The target is a bacterial protein known here as Cytoplasmic protein.

Target sequence: MKKTALFAFNGNLMCFAHAMLNVLDLHEKGYDAILIIEGAACSLLKELNEEQTPFHKAYRSIIDKKLLSCVCKACCAKLGTLEEAQKQELPLGADMSGHPSMEAYLQKGYEIITL

Starting nanobody, numbered sequentially along its chain: EVQLVESGGGLVQPGGSLRLSCAASRFTFSEYWMYWVRQAPGKGLEWVSEIGFQGKTIKYPDSVKGRFTISRDNAKNTLYLQMNSLRPEDTAVYYCAATPQERLSSRREDWFAYRGQGTLVTVSS

A model of the two together, with the target as the first chain:
Amino acid sequence: MKKTALFAFNGNLMCFAHAMLNVLDLHEKGYDAILIIEGAACSLLKELNEEQTPFHKAYRSIIDKKLLSCVCKACCAKLGTLEEAQKQELPLGADMSGHPSMEAYLQKGYEIITL
Amino acid sequence: EVQLVESGGGLVQPGGSLRLSCAASRFTFSEYWMYWVRQAPGKGLEWVSEIGFQGKTIKYPDSVKGRFTISRDNAKNTLYLQMNSLRPEDTAVYYCAATPQERLSSRREDWFAYRGQGTLVTVSS
Repeated sequence: MKKTALFAFNGNLMCFAHAMLNVLDLHEKGYDAILIIEGAACSLLKELNEEQTPFHKAYRSIIDKKLLSCVCKACCAKLGTLEEAQKQELPLGADMSGHPSMEAYLQKGYEIITL
Repeated sequence: EVQLVESGGGLVQPGGSLRLSCAASRFTFSEYWMYWVRQAPGKGLEWVSEIGFQGKTIKYPDSVKGRFTISRDNAKNTLYLQMNSLRPEDTAVYYCAATPQERLSSRREDWFAYRGQGTLVTVSS
């Protein structure tokens, strides 16, 4: 099984949407595909959970299908979205000085894609 | 290293109830999603219940929905499973499981690496 970890750093909703759409597409095609929300993308968490937001359904699909690996704890704290991440009960990654480590995914055989 | 100890299993008649407990230590319990899984004789692991780290997200498969209730007490580092209206097909070894903080797989069976030794539940008439 091919393994792909998409790290989404970009805080622009249209750019972030492509990370979500690709994770869903890879998943449908039989990949072990997971999403990591990083950097400025951590600012989008509240907006993405609002029903009228563009791509809200894609966000809910990723959460409900358990395709979200984690959100960056340190970036959420810096951007003031940590309470929102906790309210949504999103997994928080912090194993590399408060940030998700890419090496943990490489060790599990994931190809890393950054967007 | 994560430590999980299940208790509360035993022999019950069909229609009976049991409450399972899972004592957690050596990790920050309040930051982990928790699960109950079970293994019937000769079968693989079956997911039975999940609960988010604040207790807000709770899910069950159709096979136990309405009969089983998962709960957690983050102050006591304890996970519970209340099992009502038990059936012979509920007979299994029950394990509590913790997911690593990062979900390093899209497959649920890969998340159950951190589980205890289990507690046996036998439902027999």

No experiment stands behind these structures or binding outcomes; all are computed predictions.

## Step 1: Q54L and E102A

Are the binder edits Q54L and E102A positive, negative or null for affinity? Positive, the prediction says. In CDR2, L54 keeps the glutamine's packing and backbone hydrogen bond with target E89. In CDR3, A102 still rests on target C70 and loses G93, but no longer holds a negative charge beside target D95. Relief of that repulsion may help, though the edits are not tested separately. This variant replaces the starting design as the baseline, the best design so far.

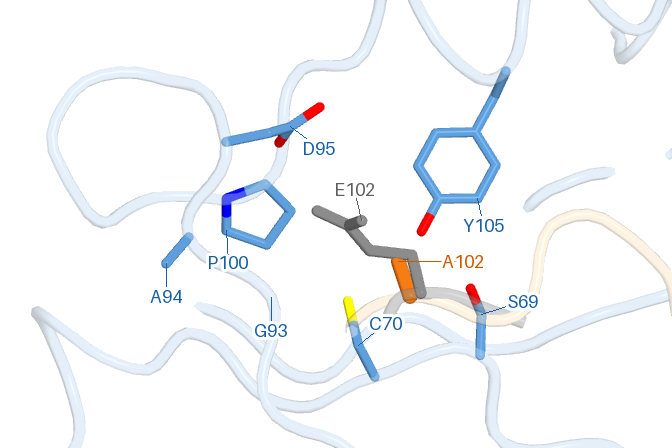
E102A near target C70, G93 and D95, with the old side chain gray, the new one orange and target residues blue. Throughout, dashed lines are the polar contacts of just the one model drawn; the description keeps to bonds found in a majority of the models.

## Step 2: L54T and S105I

Does the variant with L54T and S105I hold the target more tightly? Seemingly not; its predicted grip loosens sharply. In the baseline, binder L54 lies against target E89, while binder S105 only grazes target D32, I34 and Y110. The variant cannot be placed reliably on the target, so no new contacts explain the drop. The baseline stays.

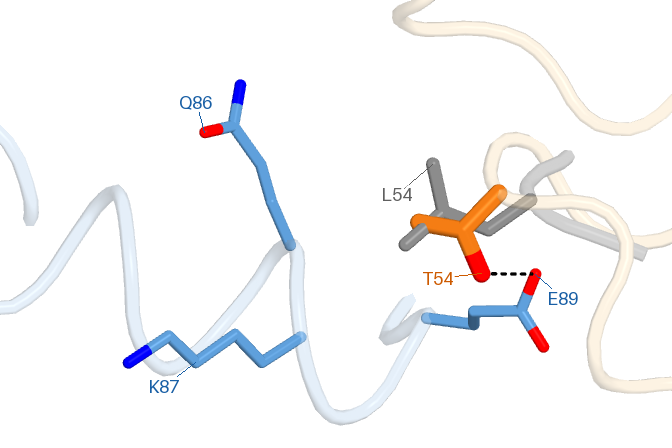
L54T beside target Q86, K87 and E89.

## Step 3: G55A and R103P

Are G55A and R103P likely to hurt the interaction? Yes, they are predicted to weaken it. Binder A55 keeps the backbone hydrogen bond to target E89. Binder P103 loses the arginine's packing against target S69 and P91, and its backbone-to-backbone bond with S69, though another bond to S69 survives. Proline has no amide hydrogen to donate, which plausibly contributes. Despite a new salt bridge from binder K59 to target D64, the edits are dropped.

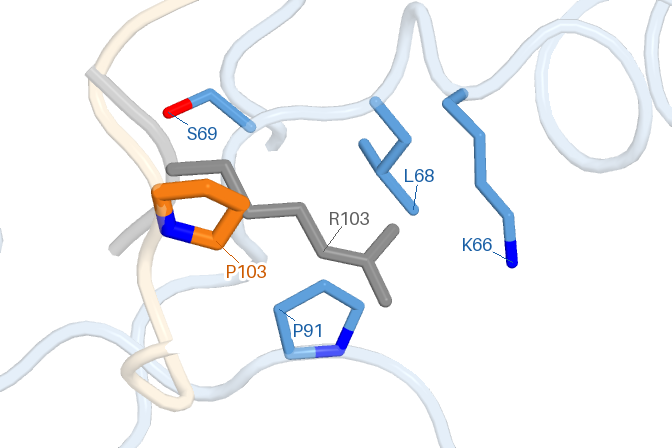
R103P among target K66, S69 and P91.

## Step 4: F53Y and A102R

Which word fits binding after F53Y and A102R: stronger or weaker? Neither; it is predicted to be about equal. Binder Y53 adds packing against target L90 and a hydrogen bond to its backbone. Binder R102 forms a salt bridge with target D95 and reaches target P100, S101 and Y105, while binder L104 loses touch with target A104. The cost of burying polar groups may offset the gains. The baseline is unchanged.

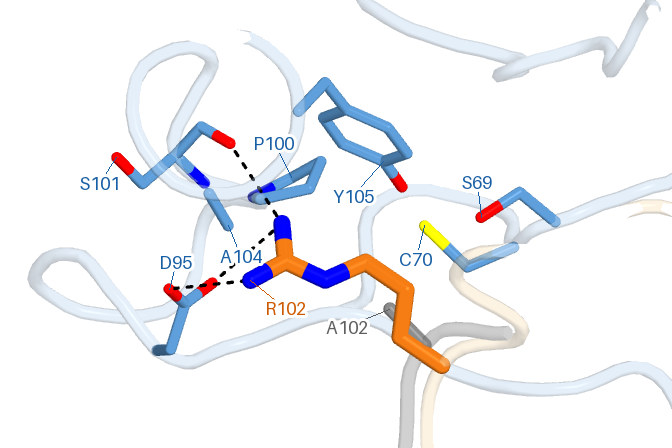
A102R with target C70, D95, P100, S101 and Y105.

## Step 5: F53S, R103L, R108S and W111L

Do F53S, R103L, R108S and W111L rate as positive, negative or null for affinity? Negative, as modelled. Binder S53 and L103 keep their backbone hydrogen bonds, but the first stops packing against target Q86 and E89, and the second against target S69 and P91. Binder S108 and L111 largely let go of target K66. Thinner packing across the site probably explains the decline, and none of the edits is kept.

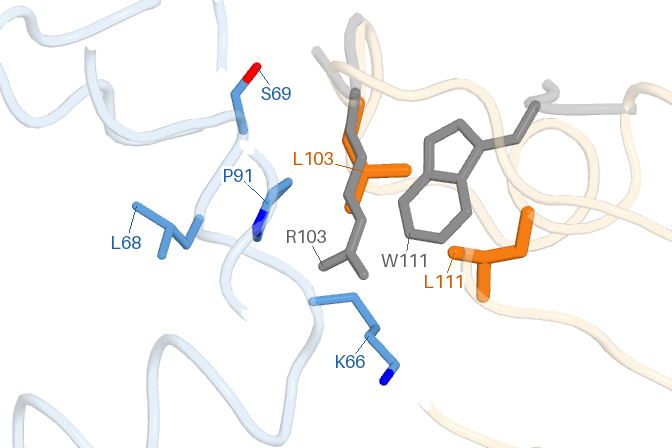
R103L and W111L near target K66, S69 and P91.

## Step 6: W33D, L54T, T99E and A102E

Do W33D, L54T, T99E and A102E tighten the binder's hold? Seemingly not; predicted binding is far weaker, and no dependable bound arrangement emerges. The edits remove binder W33, which hydrogen-bonds to the backbone of target E89, and add acids near target E89 and D95, so repulsion is plausible. Binder T99 has no stable contact to lose. L54T also appears in step 2, making it another suspect. The baseline stands.

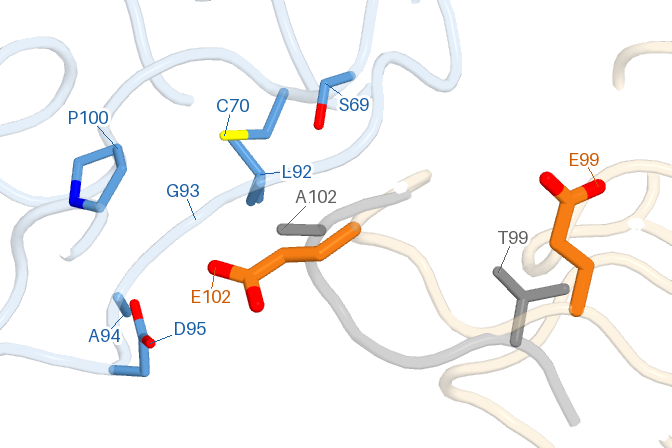
A102E and T99E with target C70, G93 and D95.

## Step 7: F53Y and L104Y

Would you expect F53Y and L104Y to hurt the interaction? No, they are predicted to help. Binder Y53 again reaches target L90 and bonds to its backbone. Binder Y104 keeps the leucine's contacts with target helix residues A104, Y105 and K108, and adds a backbone hydrogen bond to target Y110. Tyrosine may suit both sites by pairing a broad ring with a polar tip, but neither edit is tested alone. Both enter the baseline.

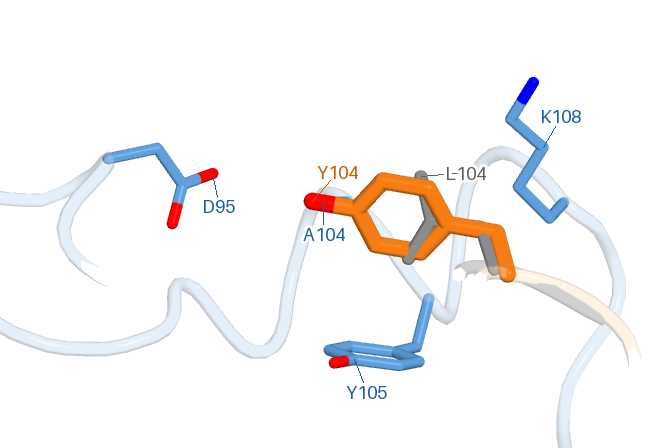
L104Y beside target A104, Y105 and K108.

## Step 8: L54N and S105I

Is binding stronger or weaker with L54N and S105I? Weaker, by prediction. Binder N54 keeps the contacts with target E89 and adds a hydrogen bond to the backbone of target Q86, while binder I105, like the serine, hardly meets the target. Neighbouring Y104, however, loses its hold on target A104, Y105 and Y110. The branched isoleucine may be disturbing CDR3. Neither edit carries forward.

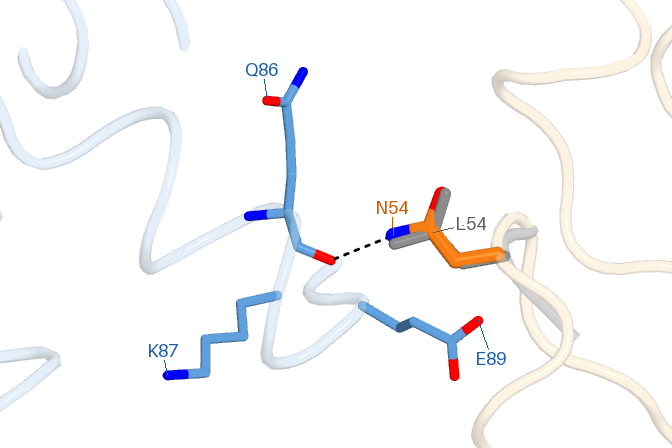
L54N next to target Q86, K87 and E89.

## Step 9: E50K and G55D

How do E50K and G55D rate for affinity: positive, negative or null? Strongly negative, in the prediction. Binder E50 forms a salt bridge with target K66, and K50 turns that into a meeting of like charges. Binder D55 keeps its backbone bond but brings an acid near target E89, and binder R103 slips off target P91. The charge reversal at 50 is the most evident suspect, although it is not isolated. The baseline remains.

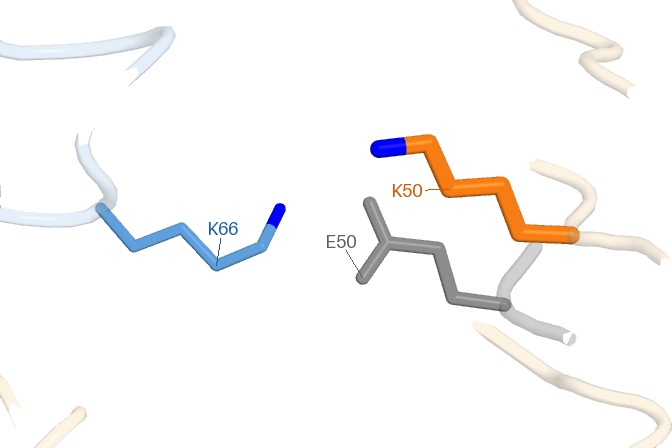
E50K and target K66.

## Step 10: L54Q, Y104D, R107N and W111F

Does the binder grip more tightly with L54Q, Y104D, R107N and W111F? Seemingly not; its modelled grip loosens. Binder D104 gains a salt bridge to target K108 and touches target Y110, but gives up the ring's packing along the helix, which may be worth more. Binder Q54 adds contact with target Q86, binder F111 stays against target K66, and binder N107 loses only a faint touch on target M1. All are discarded.

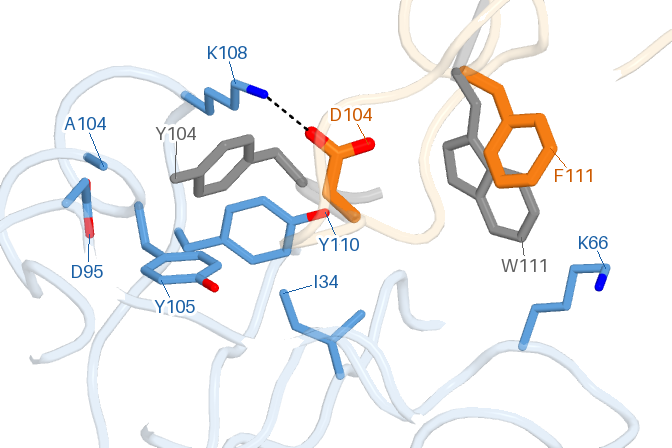
Y104D and W111F with target K66, A104, Y105, K108 and Y110.

## Step 11: L54K and G55K

Are L54K and G55K likely to harm the interaction? No, predicted binding stays about the same. Both binder positions keep their backbone hydrogen bonds to target E89, and K54 also leans on target Q86. Neither lysine forms a salt bridge with E89, which suggests that this turn holds the glutamate mainly through its backbone. The baseline is retained.

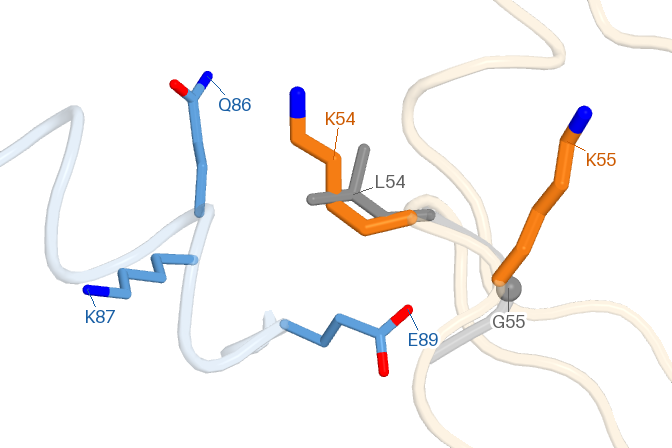
L54K and G55K near target Q86, K87 and E89.

## Step 12: Y35W, K56I, A102I and W111Y

Do Y35W, K56I, A102I and W111Y make binding stronger or weaker? Stronger, as computed. Binder W35 reaches target K66, where the tyrosine had no lasting contact, and binder Y111 keeps the packing on K66 while adding a hydrogen bond to its backbone. Binder I102 extends from target C70 to G93 and D95 without bringing a charge, and binder I56 preserves the contacts with target E89. A closer fit probably helps, with credit belonging to the group. All four join the baseline.

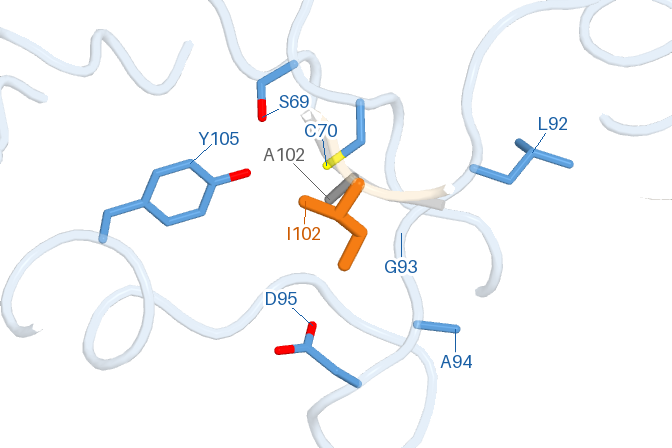
A102I among target C70, G93 and D95.

## Step 13: Y53N and K59Y

Is the effect of Y53N and K59Y on affinity positive, negative or null? It is expected to be negative. Binder N53 keeps only the backbone bond to target E89, losing the ring's packing on Q86, E89 and L90 and the bond to L90. Binder Y59 trades a salt bridge with target D64 for a hydrogen bond and packing. It also meets target K66, which binder W35 now leaves. Either edit could be responsible, and neither is kept.

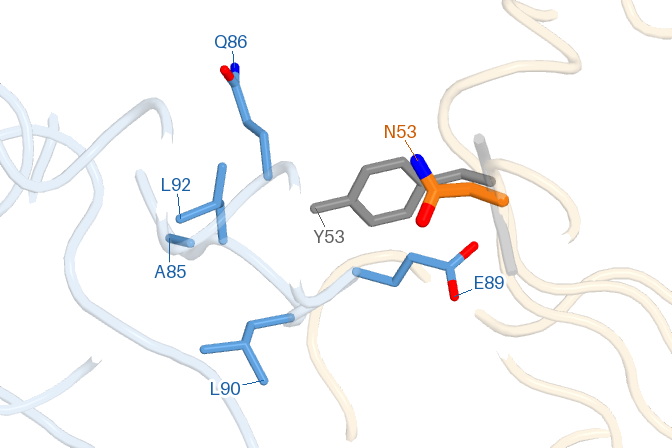
Y53N beside target Q86, E89 and L90.

## Step 14: Y53F and Y104L

Does the variant with Y53F and Y104L cling more tightly? Seemingly not; its computed hold weakens. Lacking the hydroxyl, binder F53 loses the bond to target L90, and its packing shifts from Q86 and L90 to P91. Binder L104 loses target A104, and binder W33 no longer bonds to target E89. This reversal of step 7 supports the value of the tyrosines as a pair, and the baseline keeps both.

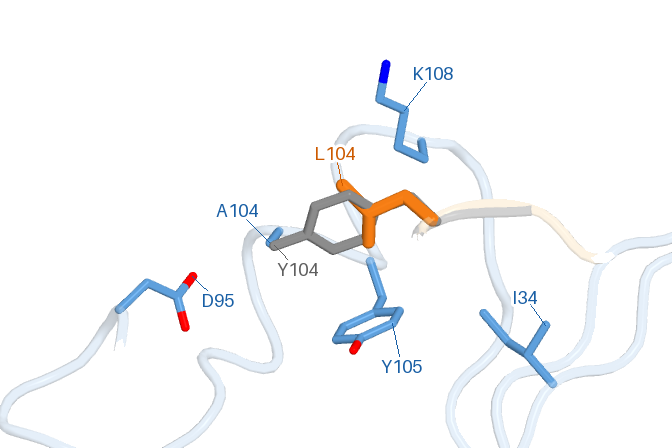
Y104L near target A104, Y105 and K108.

## Step 15: E50D, R103L, Y104W and S105D

Should E50D, R103L, Y104W and S105D be expected to hurt the interaction? Yes, predicted binding falls. Binder D50 loses the salt bridge, apparently being too short to reach target K66. Binder L103 stops packing against target S69, and binder W104 covers the helix but loses the bond to target Y110. Binder D105 puts a like charge beside target D32. Any of these may contribute, and the baseline holds.

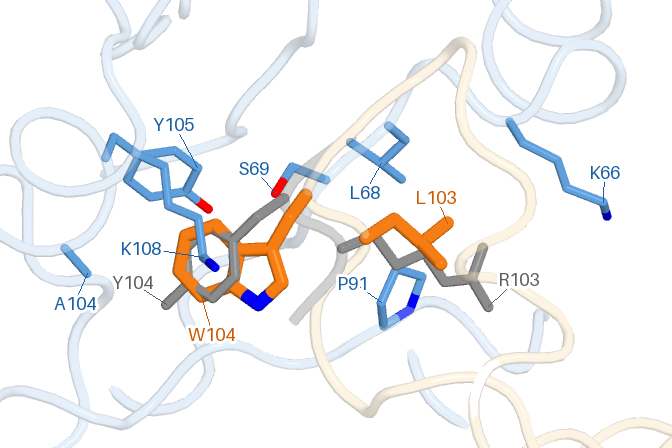
Y104W and R103L with target S69, P91, A104, Y105 and K108.

## Step 16: L54Y, T57R, I102Y and R103S

Which describes binding with L54Y, T57R, I102Y and R103S: stronger or weaker? Much weaker, according to the prediction. Binder Y54 keeps the leucine's contacts, but binder R57 loses the threonine's side-chain bond to target E89 and approaches the positive target R60. Binder Y102 retains only target G93, and binder S103 loses its packing and the backbone-to-backbone bond with target S69. Binder W33 and Y53 also lose hydrogen bonds. These losses probably add up, and the edits are set aside.

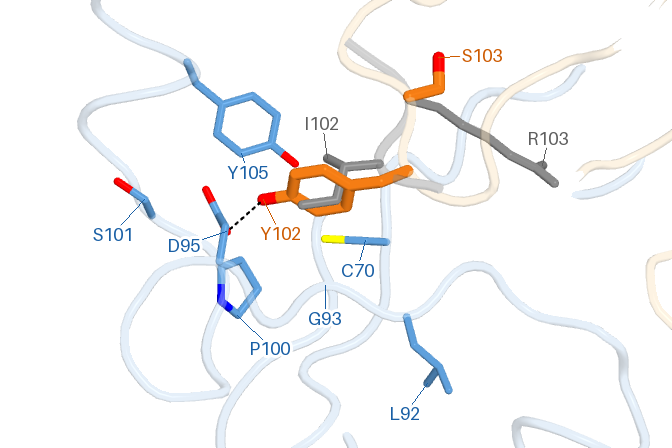
I102Y and R103S near target C70, G93 and D95.

## What this target wants

The best design overall is the baseline from step 12, predicted to bind far better than the start. It carries Y35W, F53Y, Q54L, K56I, E102I, L104Y and W111Y.

Final sequence: EVQLVESGGGLVQPGGSLRLSCAASRFTFSEYWMWWVRQAPGKGLEWVSEIGYLGITIKYPDSVKGRFTISRDNAKNTLYLQMNSLRPEDTAVYYCAATPQIRYSSRREDYFAYRGQGTLVTVSS

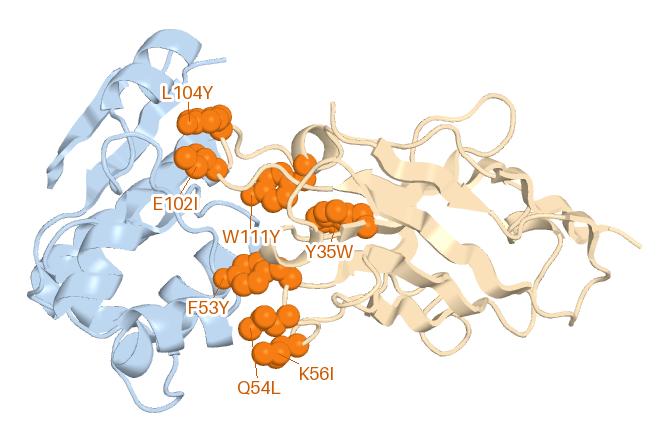
The whole final complex, with the target pale blue, the binder pale orange and side chains that differ from the start as orange spheres.

The predictions favor a binder that surrounds target E89 with the backbone of positions 53 to 57 and the side chains of W33 and T57. At target K66, they favor a glutamate at binder 50, long enough for a salt bridge, along with the aromatic W35 and Y111. Tyrosines at binder 53 and 104 are favored together, the first reaching target L90 and the second covering the target helix at A104, Y105 and K108. Elsewhere in CDR3, the preferred design has an uncharged isoleucine at 102 against target C70, G93 and D95, an arginine at 103 against target S69 and P91, and a serine at 106 bonded to target D32.

Because the edits come in groups, the cautions about single binder positions are inferences. The predictions lean against lysine or aspartate at 50, small polar replacements for the rings at 53 and 104, threonine at 54, isoleucine at 105 and replacing R103. They also discourage acids near target D32, E89 or D95, and new polar contacts bought at the cost of existing packing.